# Fitting a minibinder to an acyl carrier protein

A serine at the start of a helix, the kind of residue on which acyl carrier proteins bear their phosphopantetheine arm, marked this binding site. Nonpolar side chains, polar groups and arginines surrounded it. The target was an acyl carrier protein from Streptomycetaceae, possibly one domain of a larger chain, and the binder had 90 residues.

Target sequence: MRHLAGTAAQALVQRVARLLEIPEDQIDHRRPLRDLGLNSLMATQLRAELCSDWGLDVSAGRLLGPDSLHRILATIA

Starting binder: MKLRKVTVKVVGYKGKKREFIAYVPKSVSKKQLKKNIKELQKVYKKLLKELKKDGESDSFIDEIMSDTEKNMAVALYLGNIFEEILNFLQ

Nothing was measured at the bench: all structures and outcomes were computational, predicted by a model. Each mutant was made from, and compared with, the best design so far, called the incumbent. Mutations always refer to the binder.

## 1. K53R + I85N + L86W

In helix 3, Ile85 packed against the target's Leu41 and Gln45, while Leu86, like Lys53 in helix 1, had no steady contact. The mutant ranked better and became the incumbent.

The pose shifted. Trp86 settled on the target's Leu41 and Met42, Asn85 lay idle, and Phe88 left the target's Ala48. Arg53 came near the target's like-charged Arg47. A broad indole covering nonpolar side chains plausibly helped, though no mutation was isolated.

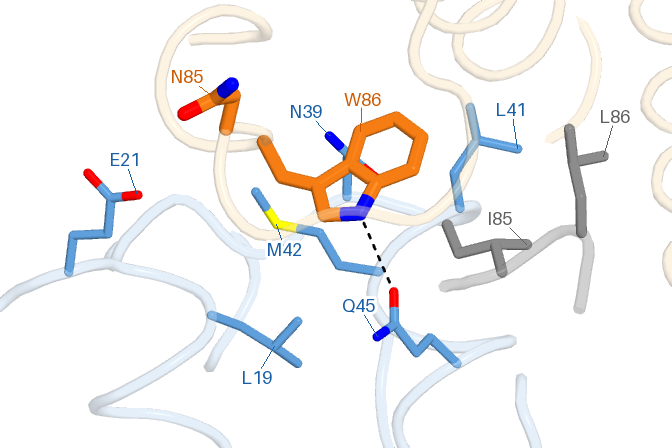
I85N and L86W near the target's Leu41, Met42 and Gln45, with the old binder laid onto the new pose; old side chains are gray, new ones orange and target residues blue. Here and below, any dashes link polar atoms that lie close in one sampled model; only those that persist from model to model count as bonds in the text.

## 2. L40A + L47Q + I64L

Leu40 in helix 1 rested on the target's Leu41, and Leu47 grazed its Ser40 and Ala60. Ile64 in helix 2 packed against the target's Arg34 and Leu64. Predicted binding was far weaker, with no reliable pose. Shrinking one leucine and making another polar may have eroded the nonpolar face.

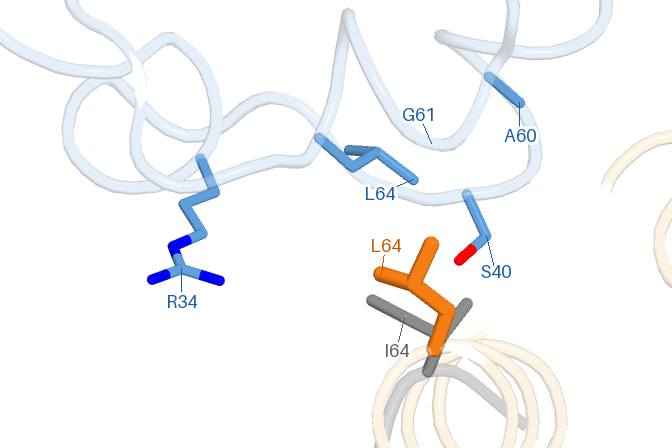
I64L beside the target's Arg34, Ser40 and Leu64.

## 3. N71D + F82D + N85Y + N87S

Asn71 in helix 2 lay against the target's Asn39 and Leu41, and Asn87 in helix 3 hydrogen-bonded to its Glu21. Phe82, in a loop, and Asn85 had no steady partners. The modelled interaction got weaker.

In a shifted pose, Asp71 kept its packing and bonded to the backbone of the target's Ser40, while Thr68 and Phe88 gained packing. Ser87 lost the target's Glu21, Tyr85 skimmed its Met42 and Gln45, and Asp82 stayed free. These mixed changes did not identify a cause.

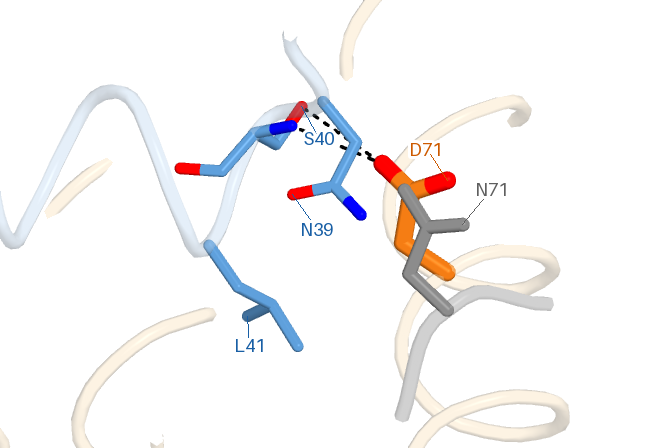
N71D beside the target's Asn39, Ser40 and Leu41.

## 4. M72I

Met72 in helix 2 only brushed the target's Leu41. The ranking stayed about level, and the incumbent remained. Ile72 touched just as lightly, suggesting a tolerant, peripheral position. A new hydrogen bond from Asn71 to the target's Ser40 brought no evident benefit.

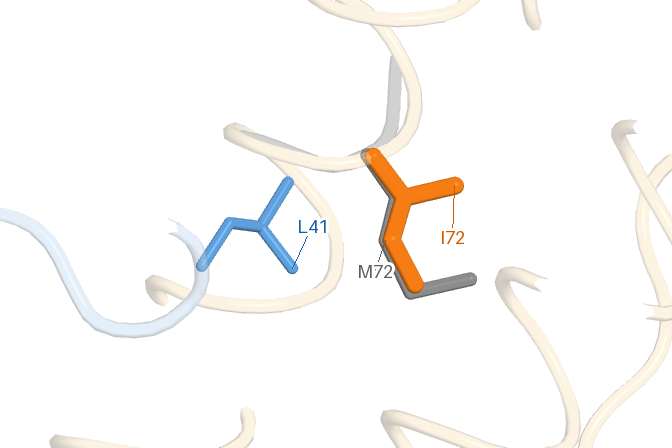
M72I next to the target's Leu41.

## 5. L47Q + L51F + Q90K

Leu47 lightly touched the target's Ser40 and Ala60, Leu51 in the same helix its Ala60 and Gly61, and the terminal Gln90 its Gly37. By the model, this mutant was much less likely to bind, and its placement was uncertain. L47Q had appeared in mutant 2 as well, hinting that a polar amide suited this spot poorly.

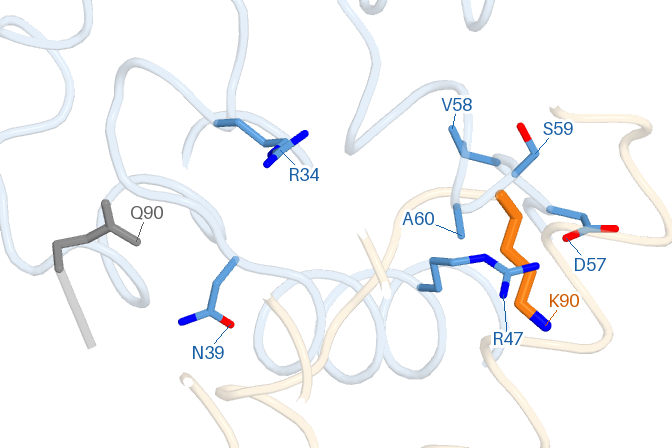
Q90K, with the mutant laid onto the incumbent's pose and the target's Arg34, Asn39 and Arg47 among the residues drawn.

## 6. E63F + M72I + F82N + N87S

Glu63 in helix 2 formed a salt bridge with the target's Arg34. Met72 grazed the target's Leu41, Asn87 bonded to its Glu21, and Phe82 was free. The mutant ranked far worse.

The binder moved, leaving Phe63 only a glancing contact with the target's Arg34, from which Ile64 also withdrew. Ile72 still grazed the target, while Asn82 and Ser87 made no steady contact. Since M72I alone had been neutral, the broken salt bridge was a leading suspect.

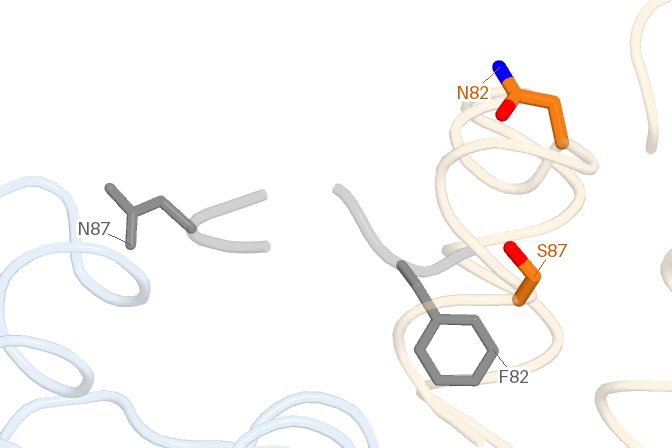
N87S and F82N, with the old binder laid onto the new pose and no target residue close enough to draw.

## 7. E56F + E63A + F82L

Glu56, in the loop after helix 1, skimmed the target's Gly61. Glu63 paired with its Arg34, and Phe82 had no partner. The combination was predicted to impair binding severely.

In the altered pose, Phe56 packed on the target's Gly61 and Met72 on its Leu41, but Ala63 and Leu82 held nothing. The added packing apparently could not replace the charge pair.

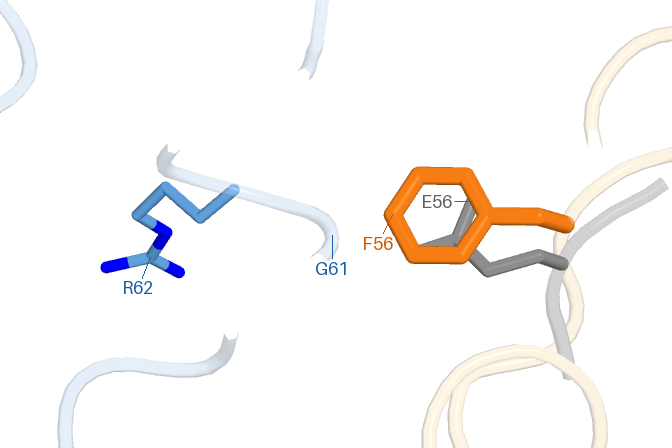
E56F near the target's Gly61 and Arg62.

## 8. L47M + E50K + E56Y + E63Q

Glu50 in helix 1 and Glu63 made salt bridges to the target's Arg47 and Arg34, respectively. Leu47 and Glu56 touched the target lightly. The modelled interaction became far weaker, and no convincing pose emerged. Reversing one charge and neutralizing the other probably left both arginines unpartnered, with Lys50 possibly adding repulsion.

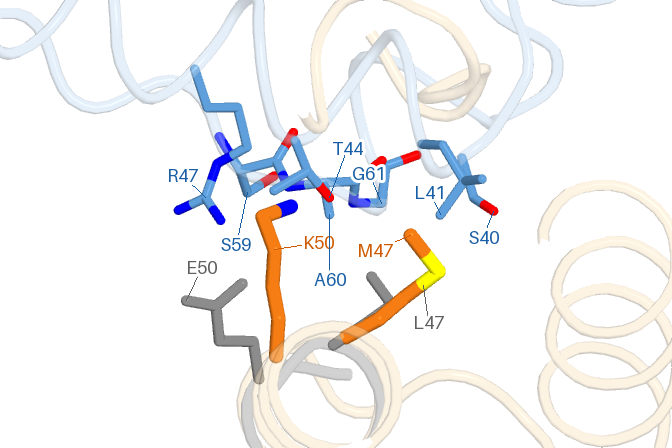
L47M and E50K near the target's Thr44, Arg47 and Ala60, with the mutant laid onto the incumbent's pose.

## 9. I64L

The binder's Ile64 packed against the target's Arg34 and Leu64. Exchanging it for its isomer ranked worse. The new leucine had the same partners, so the contacts did not explain the loss, though isoleucine's branch near the backbone may have fitted more snugly. This mutation could account for part of mutant 2's decline.

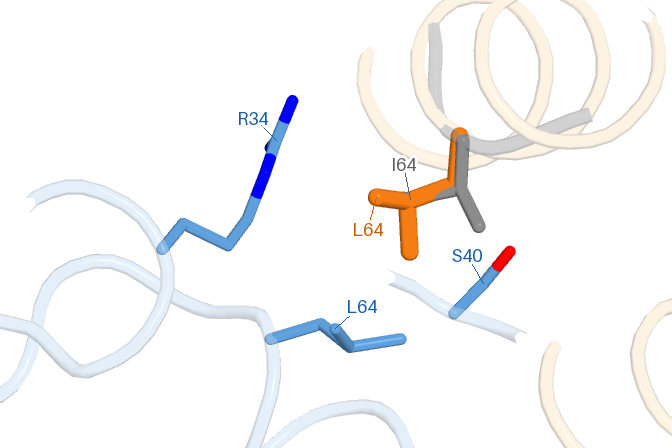
I64L among the target's Arg34, Ser40 and Leu64.

## 10. F82I + E84P + N87G

Of these residues, only Asn87 held the target, packing on and bonding to its Glu21. Predicted binding was essentially unchanged, so the mutations were left behind. Ile82 reached the target's Leu41, while Pro84 and Gly87 made no steady contact. Either the Glu21 bond mattered little or the new packing offset its loss.

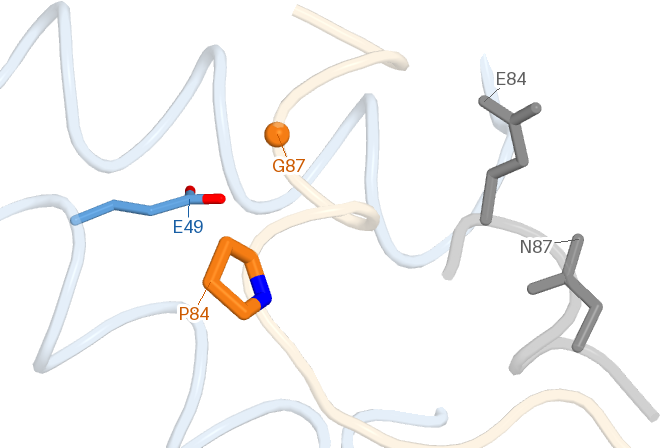
N87G and E84P with the target's Glu49, the old binder laid onto the new pose.

## 11. F60N + W86F + L89Q

Phe60 in helix 2 covered the target's Gly61, Leu64 and Gly65. In helix 3, Trp86 rested on the target's Leu41 and Met42, and Leu89 on its Asn39. The model judged binding far less likely and could not place the binder with confidence. Each replacement was smaller or more polar, which probably stripped packing from separate patches at once.

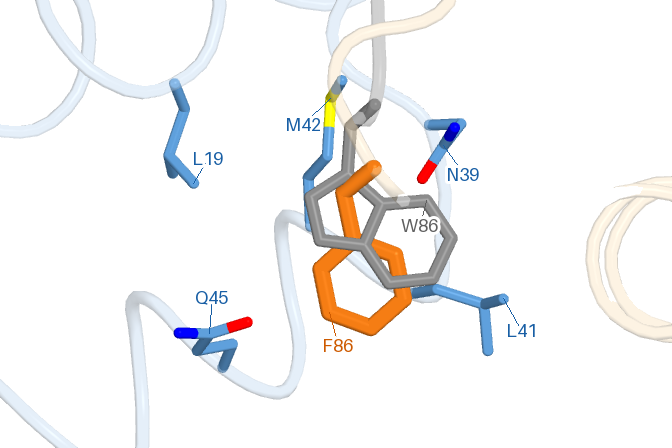
W86F near the target's Asn39, Leu41, Met42 and Gln45.

## 12. E83L + E84I + Q90E

Glu83 and Glu84 in helix 3 had no steady contacts, and Gln90 just reached the target's Gly37. The mutant ranked about the same and did not displace the incumbent. Leu83 brushed the target's Leu41, Met42 and Gln45, while Ile84 and Glu90 stayed clear. Nonpolar bulk at this edge seemed to bury too little to matter.

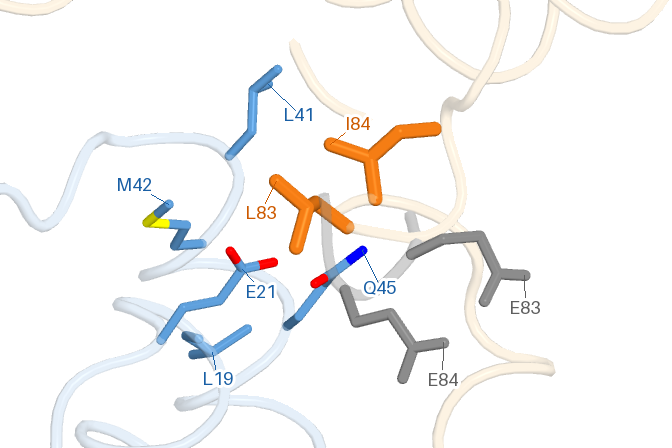
E83L and E84I near the target's Glu21, Leu41, Met42 and Gln45.

## 13. L51I + E84K + L89F + Q90E

Leu51 grazed the target's Ala60 and Gly61, Leu89 packed on its Asn39, Gln90 skimmed its Gly37, and Glu84 was free. Predicted binding was weaker.

The pose changed, and Lys84 formed a salt bridge with the target's Glu21. Glu50, Asp54 and Met72 also gained contacts. However, Ile51, Phe89 and Glu90 lost hold, and Phe60 slipped off the target's Gly61. The lost packing may have outweighed the gains.

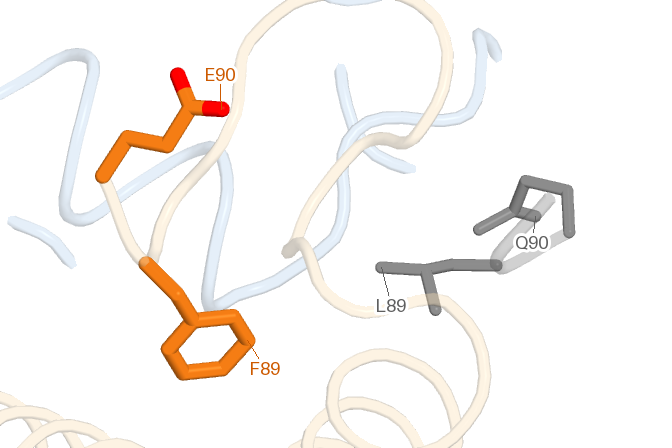
Q90E and L89F, with the old binder laid onto the new pose and no target residue within drawing range.

## 14. V11I

Val11 in the first strand had no steady contact with the target. The modelled interaction hardly changed, and the incumbent stood. Ile11 was equally uninvolved, as expected of a conservative exchange outside the interface.

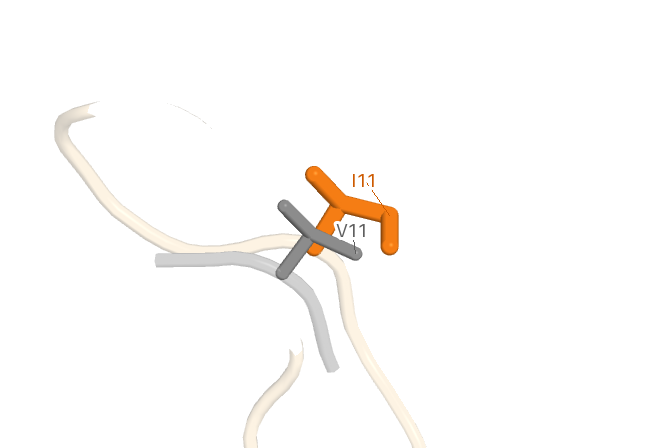
V11I, with no target residue near enough to show.

## 15. L40F + E56D + E63K + N85Q

Leu40 packed on the target's Leu41, Glu56 grazed its Gly61, Glu63 paired with its Arg34, and Asn85 was idle. The mutant ranked much worse and lacked a dependable pose. Lysine facing the target's Arg34 would turn attraction into repulsion, although the bulkier Phe40 might also have interfered.

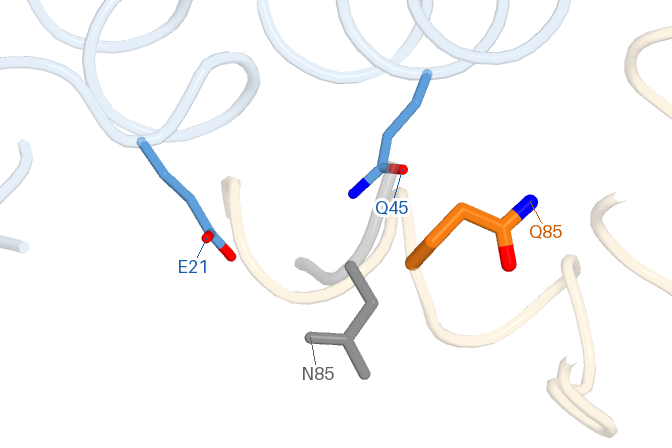
N85Q near the target's Glu21 and Gln45, with the mutant laid onto the incumbent's pose.

## 16. L47I + F60W + E63Q

Leu47 brushed the target's Ser40 and Ala60, Phe60 lay over its Gly61, Leu64 and Gly65, and Glu63 bridged to its Arg34. These conservative-looking mutations were predicted to impair binding greatly, leaving the docking unresolved. Glutamine kept glutamate's shape without its charge, which may have been enough, but crowding by tryptophan or a poorly fitting isoleucine could not be excluded.

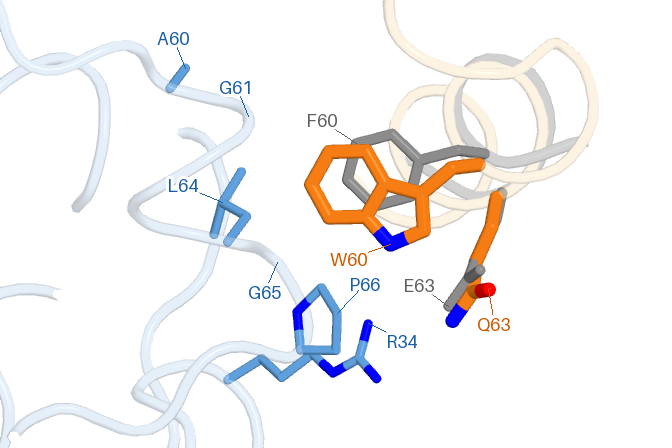
F60W and E63Q near the target's Arg34, Gly61, Leu64 and Gly65.

## 17. E39I

Glu39 in helix 1 made no steady contact with the target. Predicted binding was stronger, and this mutant became the incumbent.

Ile39 made no contact either, but the pose shifted. Leu51 now packed on the target's Ala60 and Trp86 on its Thr44, while Lys46 approached its like-charged Arg47. The benefit was presumably indirect, perhaps through a change in how helix 1 sat.

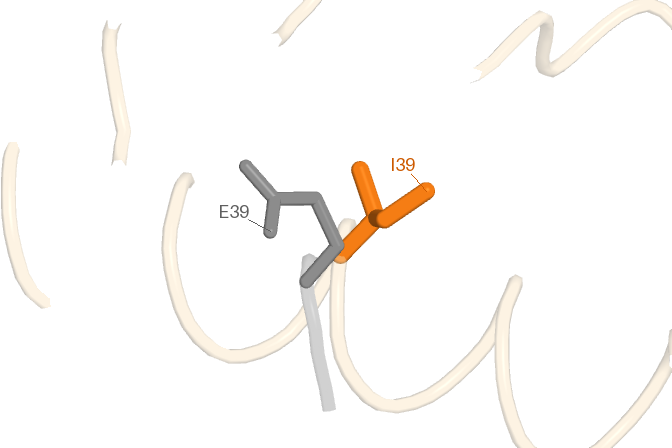
E39I, with no target residue close enough to appear.

## 18. V8I + Y23L + D67A + N71D

Val8 and Tyr23 lay in the strands, without steady target contacts. In helix 2, Asp67 by now only grazed the target's Arg34, and Asn71 packed on its Asn39 and Leu41. The mutant ranked better and took over as incumbent.

Asp71 stayed on the target's Asn39 and hydrogen-bonded to both the backbone and side chain of its Ser40. Thr68 packed on that serine, and Leu47 gained the target's Leu64 as Phe60 lost it. Ile8, Leu23 and Ala67 made no steady contact.

A carboxylate suits the exposed backbone NH groups at the start of a helix. Yet N71D had also been part of mutant 3, which ranked worse, so any benefit probably depended on its companions. Removing Asp67, a turn away, may have avoided repulsion between the acids.

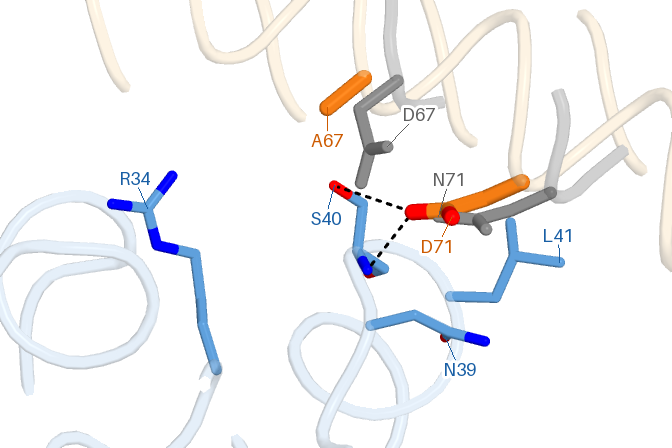
N71D and D67A beside the target's Arg34, Asn39, Ser40 and Leu41.

## The resulting design

Mutant 18 was the best overall, carrying E39I + K53R + I85N + L86W along with its own mutations. It ranked far better than the start, and its interface was predicted with confidence.

Final binder: MKLRKVTIKVVGYKGKKREFIALVPKSVSKKQLKKNIKILQKVYKKLLKELKRDGESDSFIDEIMSATEKDMAVALYLGNIFEENWNFLQ

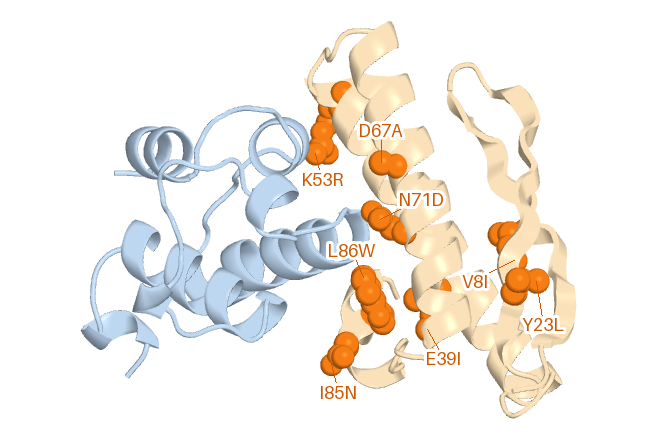
The final complex, with the target pale blue, the binder pale orange and side chains that differ from the start as orange spheres.

## What the target wanted

The predictions favored acids facing the target's arginines: Glu63 for Arg34 and Glu50 for Arg47. Every mutant that replaced Glu63 ranked far worse, though all carried other mutations. Around the target's Asn39 and Ser40, the best design used short hydrogen-bonding side chains, Thr68 and Asp71.

Nonpolar packing carried much of the rest. Leu40, Val43 and Trp86 covered the target's Leu41, and the aromatic Trp86 and Phe88 lay along its helix from Thr44 to Ala48. Leu47, Leu51, Phe60 and Ile64 met the target's stretch from Ala60 to Gly65, with isoleucine preferred over leucine at binder position 64. Ile39 helped without a steady contact of its own.

The predictions argued against removing or reversing the salt-bridging charges, and against combinations that altered Leu47 or Phe60 or made the packing residues smaller or more polar. Extra contacts at the rim brought no predicted gain in the mutants that merely added them.